# Mutating a minibinder against dTor_3x33L

The target is dTor_3x33L, a synthetic construct.

Target sequence: GSSMGKSPTEVLLELIAEASGTTREEVKEKFLKELRKGKSPTEVLLELIAEASGTTKEEVKEKFLKELSFGKSPTEVLLELIAEASGTTKEEVKKKFWKELSL

Starting sequence of the 65-residue minibinder: NEDRPMTPREQRQYMAAADIYLAVFNRRHAKLKAAGDLSRESILGAIDEAESVFEGLSEKIKAAN

Predicted starting complex, target first:
Amino acid sequence: GSSMGKSPTEVLLELIAEASGTTREEVKEKFLKELRKGKSPTEVLLELIAEASGTTKEEVKEKFLKELSFGKSPTEVLLELIAEASGTTKEEVKKKFWKELSL
Amino acid sequence: NEDRPMTPREQRQYMAAADIYLAVFNRRHAKLKAAGDLSRESILGAIDEAESVFEGLSEKIKAAN
């Protein structure tokens, strides 16, 4: 097909769904509907991560900005936050992410 | 009528726009890092730039659907 690999955003949503114990379809639908309402992709991802981890959106956002100031890329920090929410290692989450993209 | 389900095509359009947003954000952050300017203000500026790109894409998607 024209594009056999998954989009980076789609893989992030799948990892969030795993961390929160909800379905991929439910998380994807919520994300896309929030984008249609005008929210930014990062804002919605952080909200979903906060829900999955049982912390506040404000706490997750501040950690995100702090890690960016340390030089980690936006994608890297999102993956680390997802790992924290799911109770798995950041190395395992990053490996899975890159594996899904390398088709 | 924005409460109706998204079509598969509309879903793909917003997903692609989200991917572009994230790519722009990653690229701007890398540029700030190379310049040694990772202040909160500069990072928020990179977010604003990525959001501006996303808003333009979102308007095109809305016009197409």
């Amino acid at each position: 097909g024209s594009s056999m690999g998954k989009s980076p955003t789609e893989v992030l949503l799948e990892l969030i769904a795993e961390a929160s114990g909800t379905t991929r379809e439910e998380v994807k639908e919520k994300f896309l509907k929030e984008l249609r309402k005008g929210k930014s992709p990062t804002e919605v991802l952080l909200e979903l991560i906060a829900e999955a981890s049982g912390t506040t959106k404000e706490e997750v956002k501040e950690k995100f900005l702090k890690e960016l100031s340390f030089g980690k890329s936006p994608t890297e920090v999102l993956l680390e936050l997802i790992a924290e929410a799911s109770g798995t290692t950041k190395e395992e989450v990053k490996k899975k992410f890159w594996k899904e993209l390398s088709l | 009528n924005e409460d109706r389900p998204m079509t598969p095509r509309e879903q793909r359009q917003y997903m692609a726009a989200a991917d572009i947003y994230l790519a722009v954000f990653n690229r701007r952050h890398a540029k700030l890092k190379a310049a040694g300017d990772l202040s909160r203000e500069s990072i928020l500026g990179a977010i604003d730039e990525a959001e501006s790109v996303f808003e333009g894409l979102s308007e095109k998607i809305k016009a197409a659907n």

All structures and outcomes described here come from computed predictions of the interface, and none from measurements of binding.

## Around target R36 and G71

The first mutant, E10D, ranked worse than the starting design. Binder E10, in helix 1, formed a salt bridge with target R36, and the aspartate kept it. Aspartate is shorter than glutamate by a methylene group, so it may have reached the arginine with less favorable geometry. The starting design remained the best design so far.

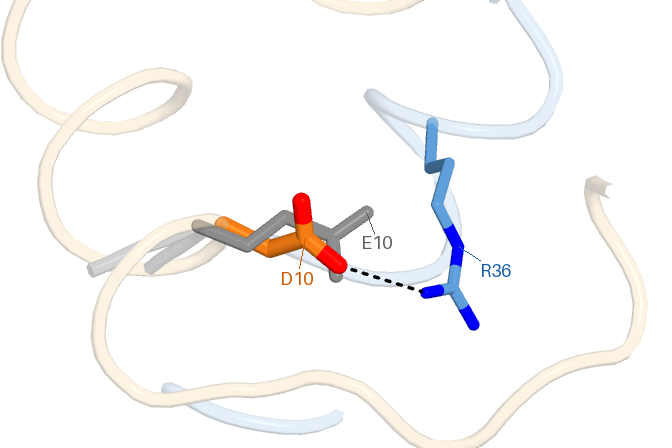
E10D beside target R36, with the old side chain in gray, the new one in orange and the target in blue. In every panel, a dashed line is a polar contact in that particular model; a bond that most other predictions lack is treated as absent in the text.

H29M left the predicted affinity essentially unchanged and was not kept. Binder H29, further along helix 1, hydrogen-bonded to the backbone of target L68 and K72 and rested against L68, G71 and P74. Methionine retained only the packing with L68 and P74. Nearby, target G71 lost its backbone hydrogen bond with binder K33 but gained contact with binder L38. Nonpolar contact may have compensated for the missing hydrogen bonds.

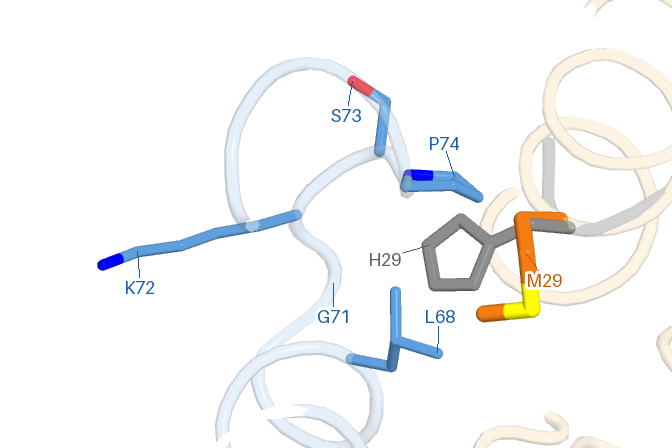
H29M with target L68, G71, K72, S73 and P74.

The calculation was indifferent to E2L, and the glutamate stayed. Binder E2, in the N-terminal loop, made a backbone hydrogen bond with target R36. Leucine preserved it and added packing against target R36 and K37. Contact made from a loop at the end of a chain may be too loosely held to count for much.

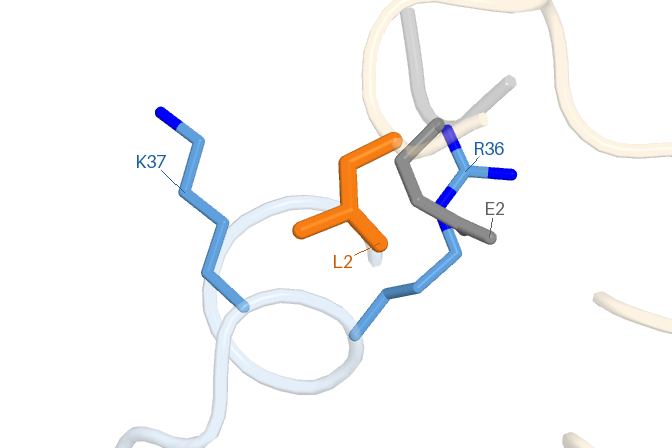
E2L next to target R36 and K37.

## The target surface from L32 to S40

Y14K produced a large predicted loss and was discarded. The ring of binder Y14, in helix 1, lay against target L35 and R36, whereas lysine only grazed target L32 and L35. A thin, flexible side chain probably could not replace the broad face of an aromatic ring, and it also brought positive charge toward an arginine-bearing patch.

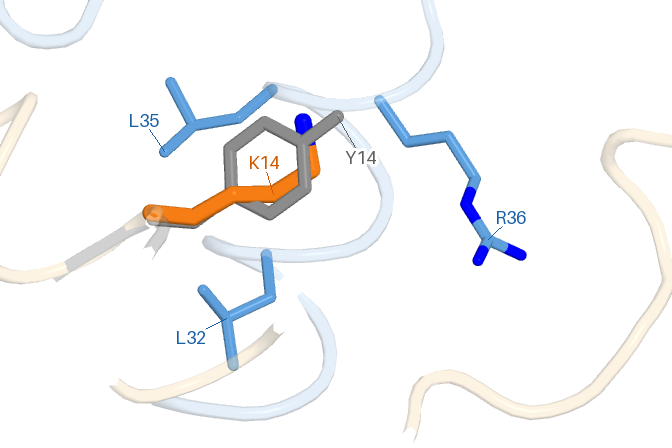
Y14K with target L32, L35 and R36.

With E51K, the design ranked level with the best design so far, which was retained. Binder E51, in helix 2, leaned against target S40 and hydrogen-bonded to it, while lysine hardly reached the serine. Since even a charge reversal was tolerated, that hydrogen bond appeared to contribute little.

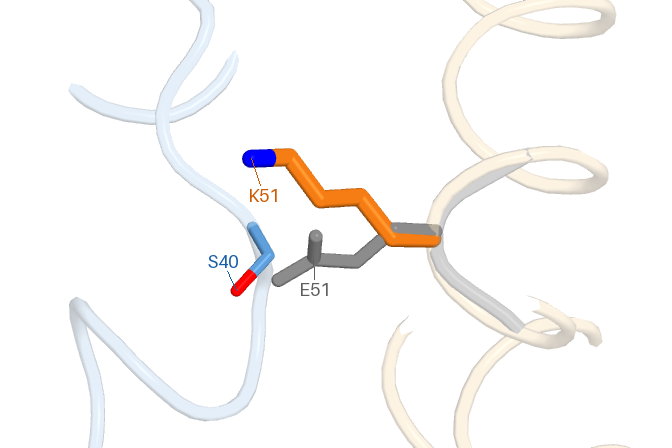
E51K near target S40.

## The binder's connecting loop and target S69

L38E was strongly disfavored by the calculation, so leucine stayed. Binder L38, in the loop between the helices, sat against target S69. Glutamate held that contact and added a hydrogen bond to the backbone of target G71. A likely explanation is that a carboxylate gives up favorable interactions with water when it enters an interface, and a neutral backbone partner may not repay that cost.

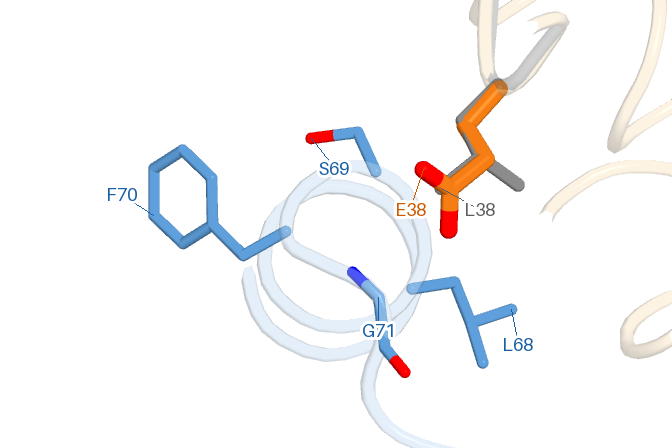
L38E alongside target L68, S69, F70 and G71.

## Target R36 and the patch at T9 and F31

Predicted affinity fell sharply with E10Q, which was dropped. Glutamine is about the same size as glutamate but carries no charge, and the salt bridge from binder position 10 to target R36 gave way to no lasting contact at all. Binder M15 also traded its contact with target E10 for one with target F31. Set beside the milder loss from aspartate, this suggested that charge mattered more here than length.

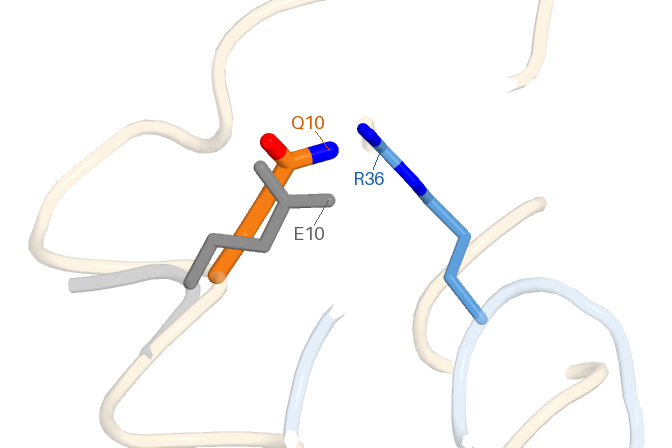
E10Q facing target R36.

K62L brought neither a predicted gain nor a loss and was not carried forward. Binder K62, near the end of helix 2, only brushed target R36, while leucine settled against it. As with the leucine at binder position 2, extra nonpolar contact with this arginine seemed to add little.

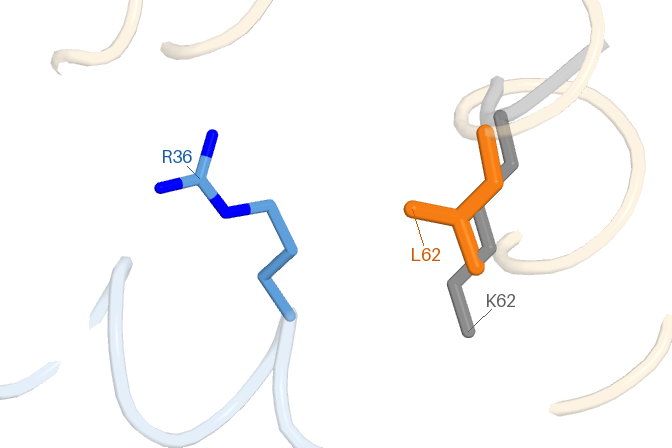
K62L beside target R36.

A18V was predicted to destabilize the complex severely. Binder A18, in helix 1, fitted its methyl group among target T9, F31 and P41. Valine still touched T9 and F31 but lost P41, and the binder moved on the target. Binder Y14 came away from target L35, and binder Y21 from target S40. The site probably had no room for a branched side chain, so the added bulk displaced the helix. Alanine was retained.

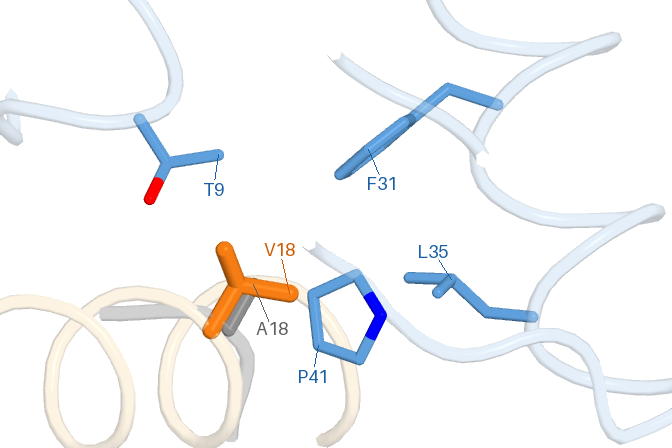
A18V among target T9, F31, L35 and P41.

E10R ranked far worse than the best design so far, which was still the starting design. The salt bridge between binder E10 and target R36 was replaced by two positive side chains in close proximity, which would be expected to repel. The series at this position was consistent: shortening the acid gave a clear predicted loss, and removing or reversing its charge gave a large one.

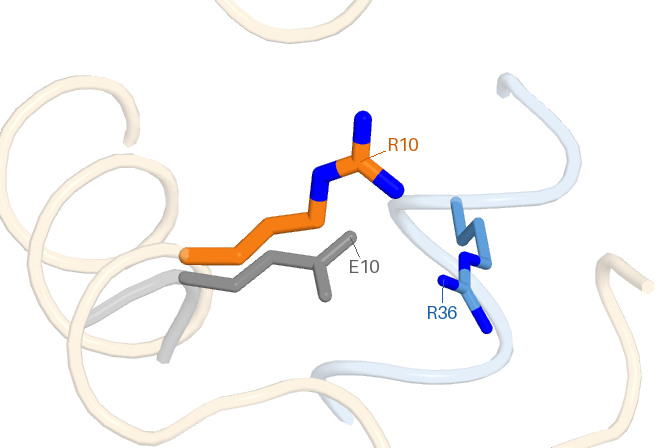
E10R opposite target R36.

## Target T75 and the L35–P41 patch

The calculation disfavored N26Y, and it was set aside. Binder N26, in helix 1, lay against target P74 and hydrogen-bonded to both the backbone and the side chain of target T75. Tyrosine gave up all of this and rested on target S73 instead. The compact amide of asparagine can both donate and accept hydrogen bonds close to the helix, an arrangement that the much longer tyrosine probably could not reproduce.

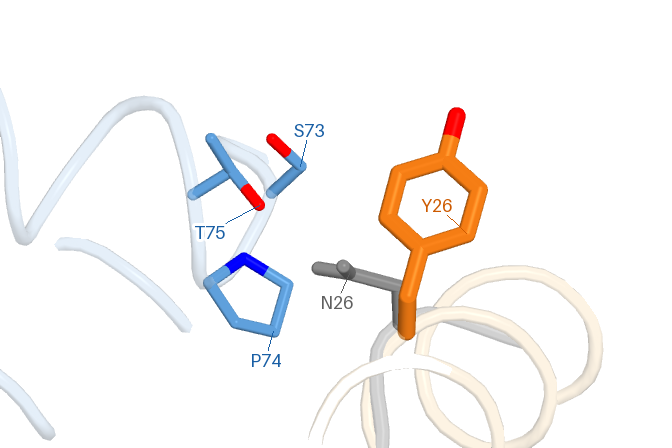
N26Y with target S73, P74 and T75.

F54E gave a predicted gain and became the best design so far. Binder F54, in helix 2, had covered target L35 and P41, while glutamate touched only P41. Elsewhere, binder R4 gained packing against target R36, but binder A18 lost contact with target P41 and binder Y21 with target S40. These contacts did not explain the gain. The acid may have suited the positive charge of nearby target residues such as K39, although no new salt bridge appeared.

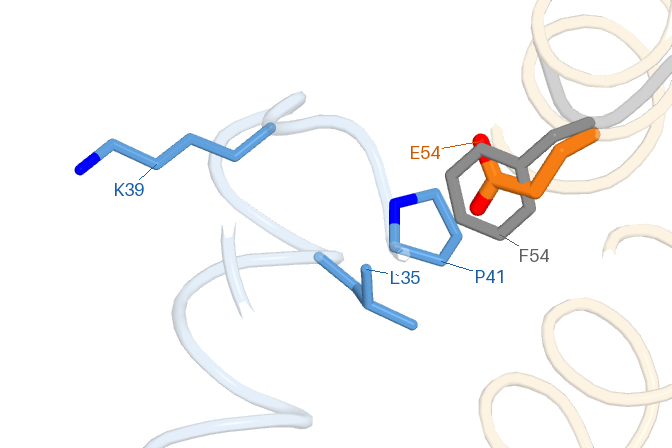
F54E near target L35, K39 and P41.

## The binder's N-terminal loop

Added to the F54E design, M6Y caused a steep drop in predicted affinity and was not kept. Binder M6 nestled against target L32 and R36. Tyrosine maintained both contacts and added a hydrogen bond to the backbone of target L32, but the surrounding interface changed. Binder E10 lost its salt bridge with target R36, binder R4 lost its packing there, and binder Y14 separated from target L35. New contacts by binder M15, A18 and Y21 did not make up the difference. The rigid ring probably disturbed neighbors that earlier mutants had shown to be sensitive.

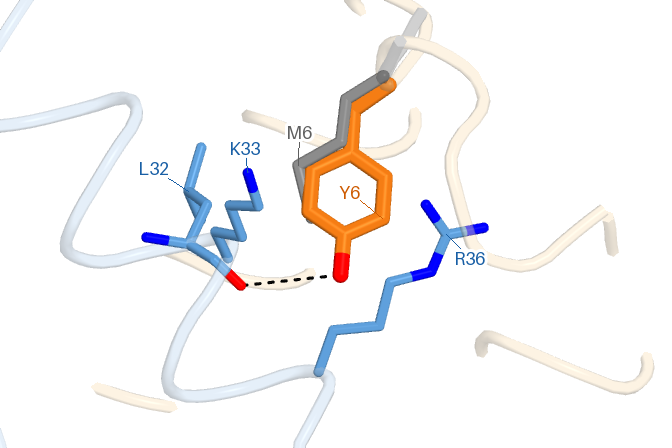
M6Y against target L32, K33 and R36.

R4E made no appreciable difference to the calculation, so the F54E design stood. Binder R4 made a backbone hydrogen bond with target R36 and lay against it, bringing two positive charges together. Glutamate kept the hydrogen bond and removed the charge conflict, but it lost the packing and formed no salt bridge. These effects may have canceled, or the side chain may simply have mattered little.

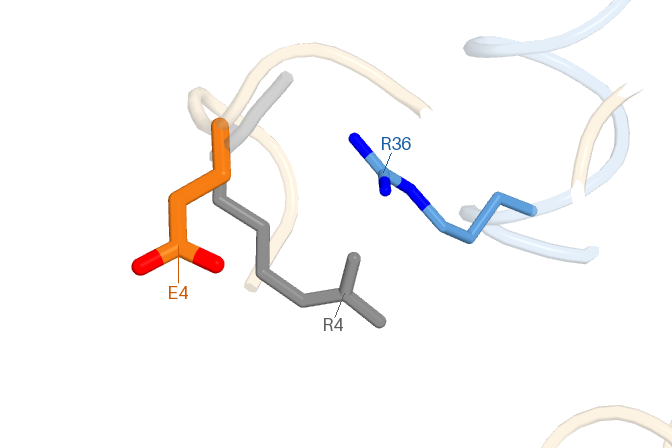
R4E next to target R36.

## Binder helix 1 and the target stretch from L68 to T75

K33D was predicted to stabilize the complex, making K33D/F54E the best design so far. Binder K33, near the end of helix 1, had rested on target G71 and hydrogen-bonded to its backbone. Aspartate scarcely reached G71, while farther off binder Y21 gained a hydrogen bond to target S40. The local contacts offered no clear reason for the gain, though a shorter side chain may have let the helix sit more comfortably.

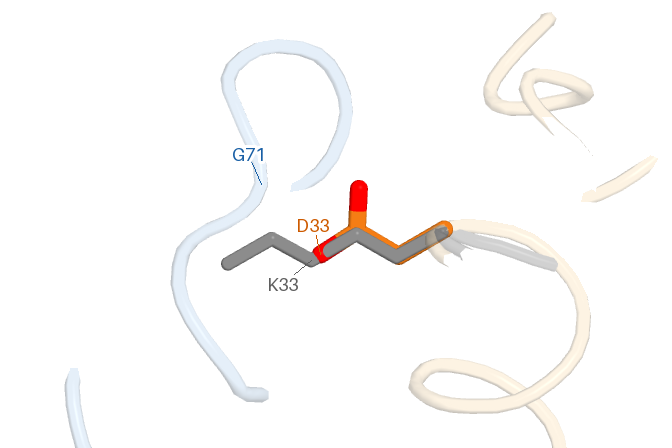
K33D near target G71.

On the K33D/F54E background, N26Y gave a large predicted loss and was again discarded. As before, binder N26 surrendered its contact with target P74 and its hydrogen bonds to target T75, leaving the tyrosine against target S73. A backbone hydrogen bond between binder D3 and target K33 also disappeared. A loss on both backgrounds strengthened the inference that this site suited a small polar side chain.

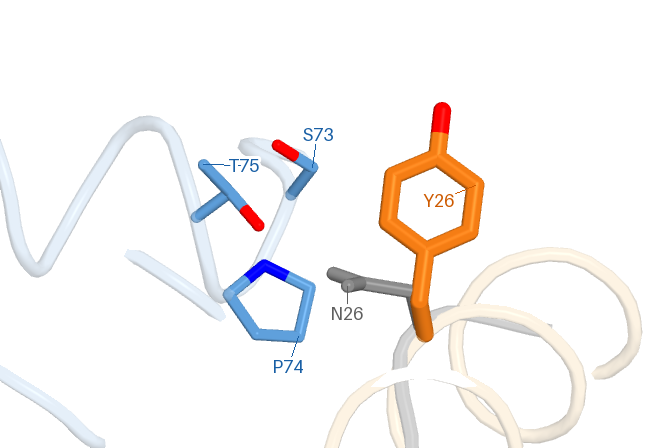
N26Y in the K33D/F54E design, with target S73, P74 and T75.

D33E ranked far below the best design so far, and aspartate stayed. The longer acid at binder position 33 restored packing against target G71, and binder E2 picked up contact with target K37. Because glutamate and aspartate carry the same charge, negative charge alone could not account for the earlier gain. Both lysine and glutamate reached G71 and both ranked below aspartate, which suggested a preference for a short side chain. Pressing a carboxylate toward the target backbone may have been especially costly, as was suspected for L38E.

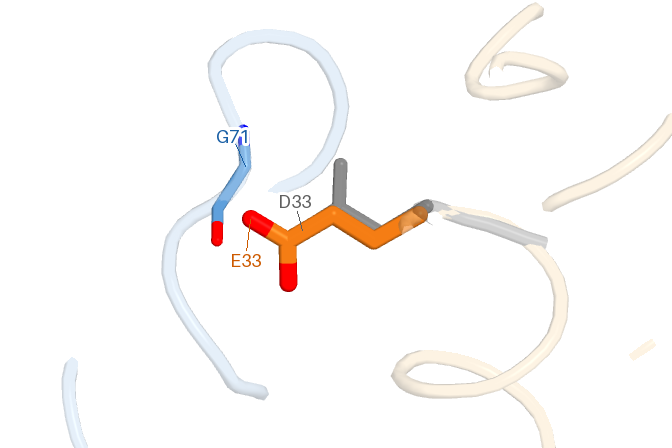
D33E beside target G71.

H29R was heavily disfavored by the calculation and was not adopted. Binder H29 had fitted against target L68, G71 and P74, with hydrogen bonds to the backbone of L68 and K72. With arginine, the binder's placement on the target was too uncertain for its contacts to be read. Since methionine had been tolerated on the starting background, the length and charge of arginine were a more plausible cause than the loss of histidine's hydrogen bonds.

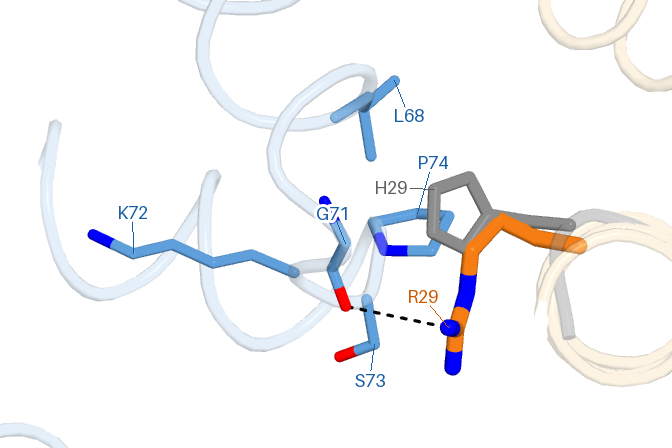
H29R with target L68, G71, K72, S73 and P74.

## The interface as a whole

The best design overall was K33D/F54E, which ranked better than the starting design and had a confidently predicted interface.

Final sequence: NEDRPMTPREQRQYMAAADIYLAVFNRRHAKLDAAGDLSRESILGAIDEAESVEEGLSEKIKAAN

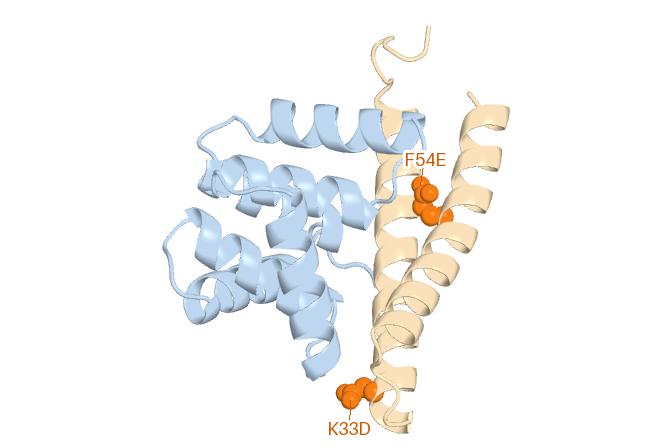
The whole final complex, with the target in pale blue, the binder in pale orange and the side chains that differ from the start as orange spheres.

The predictions favored a binder whose first helix carried most of the interface. Near target L35 and R36, they favored glutamate at binder position 10 for the salt bridge, the aromatic ring of binder Y14 for packing, and flexible methionine over tyrosine at binder position 6. Against target T9 and F31, binder position 18 was best left as a small alanine. Binder M15, D19, Y21 and F25, together with R40, I43 and L44 in helix 2, also contacted the target in the model, but their preferences were not tested.

Along the target stretch from L68 to T75, the calculation favored asparagine at binder position 26 for hydrogen bonding to target T75, histidine or methionine at 29, a short aspartate at 33 and nonpolar leucine at 38. Near target P41, it preferred glutamate to phenylalanine at binder position 54, for reasons that remained unclear. Binder positions 2, 4, 51 and 62 were indifferent to the mutations tried.

The changes to avoid, according to these predictions, were altering the acid at binder position 10, replacing the ring at 14 with lysine, adding bulk at 6, 18 or 26, placing arginine at 29, and extending a glutamate toward target G71 from 33 or 38. Added contacts alone were a poor guide: the calculation appeared to favor side chains that fitted the available space and left the key interactions of their neighbors intact.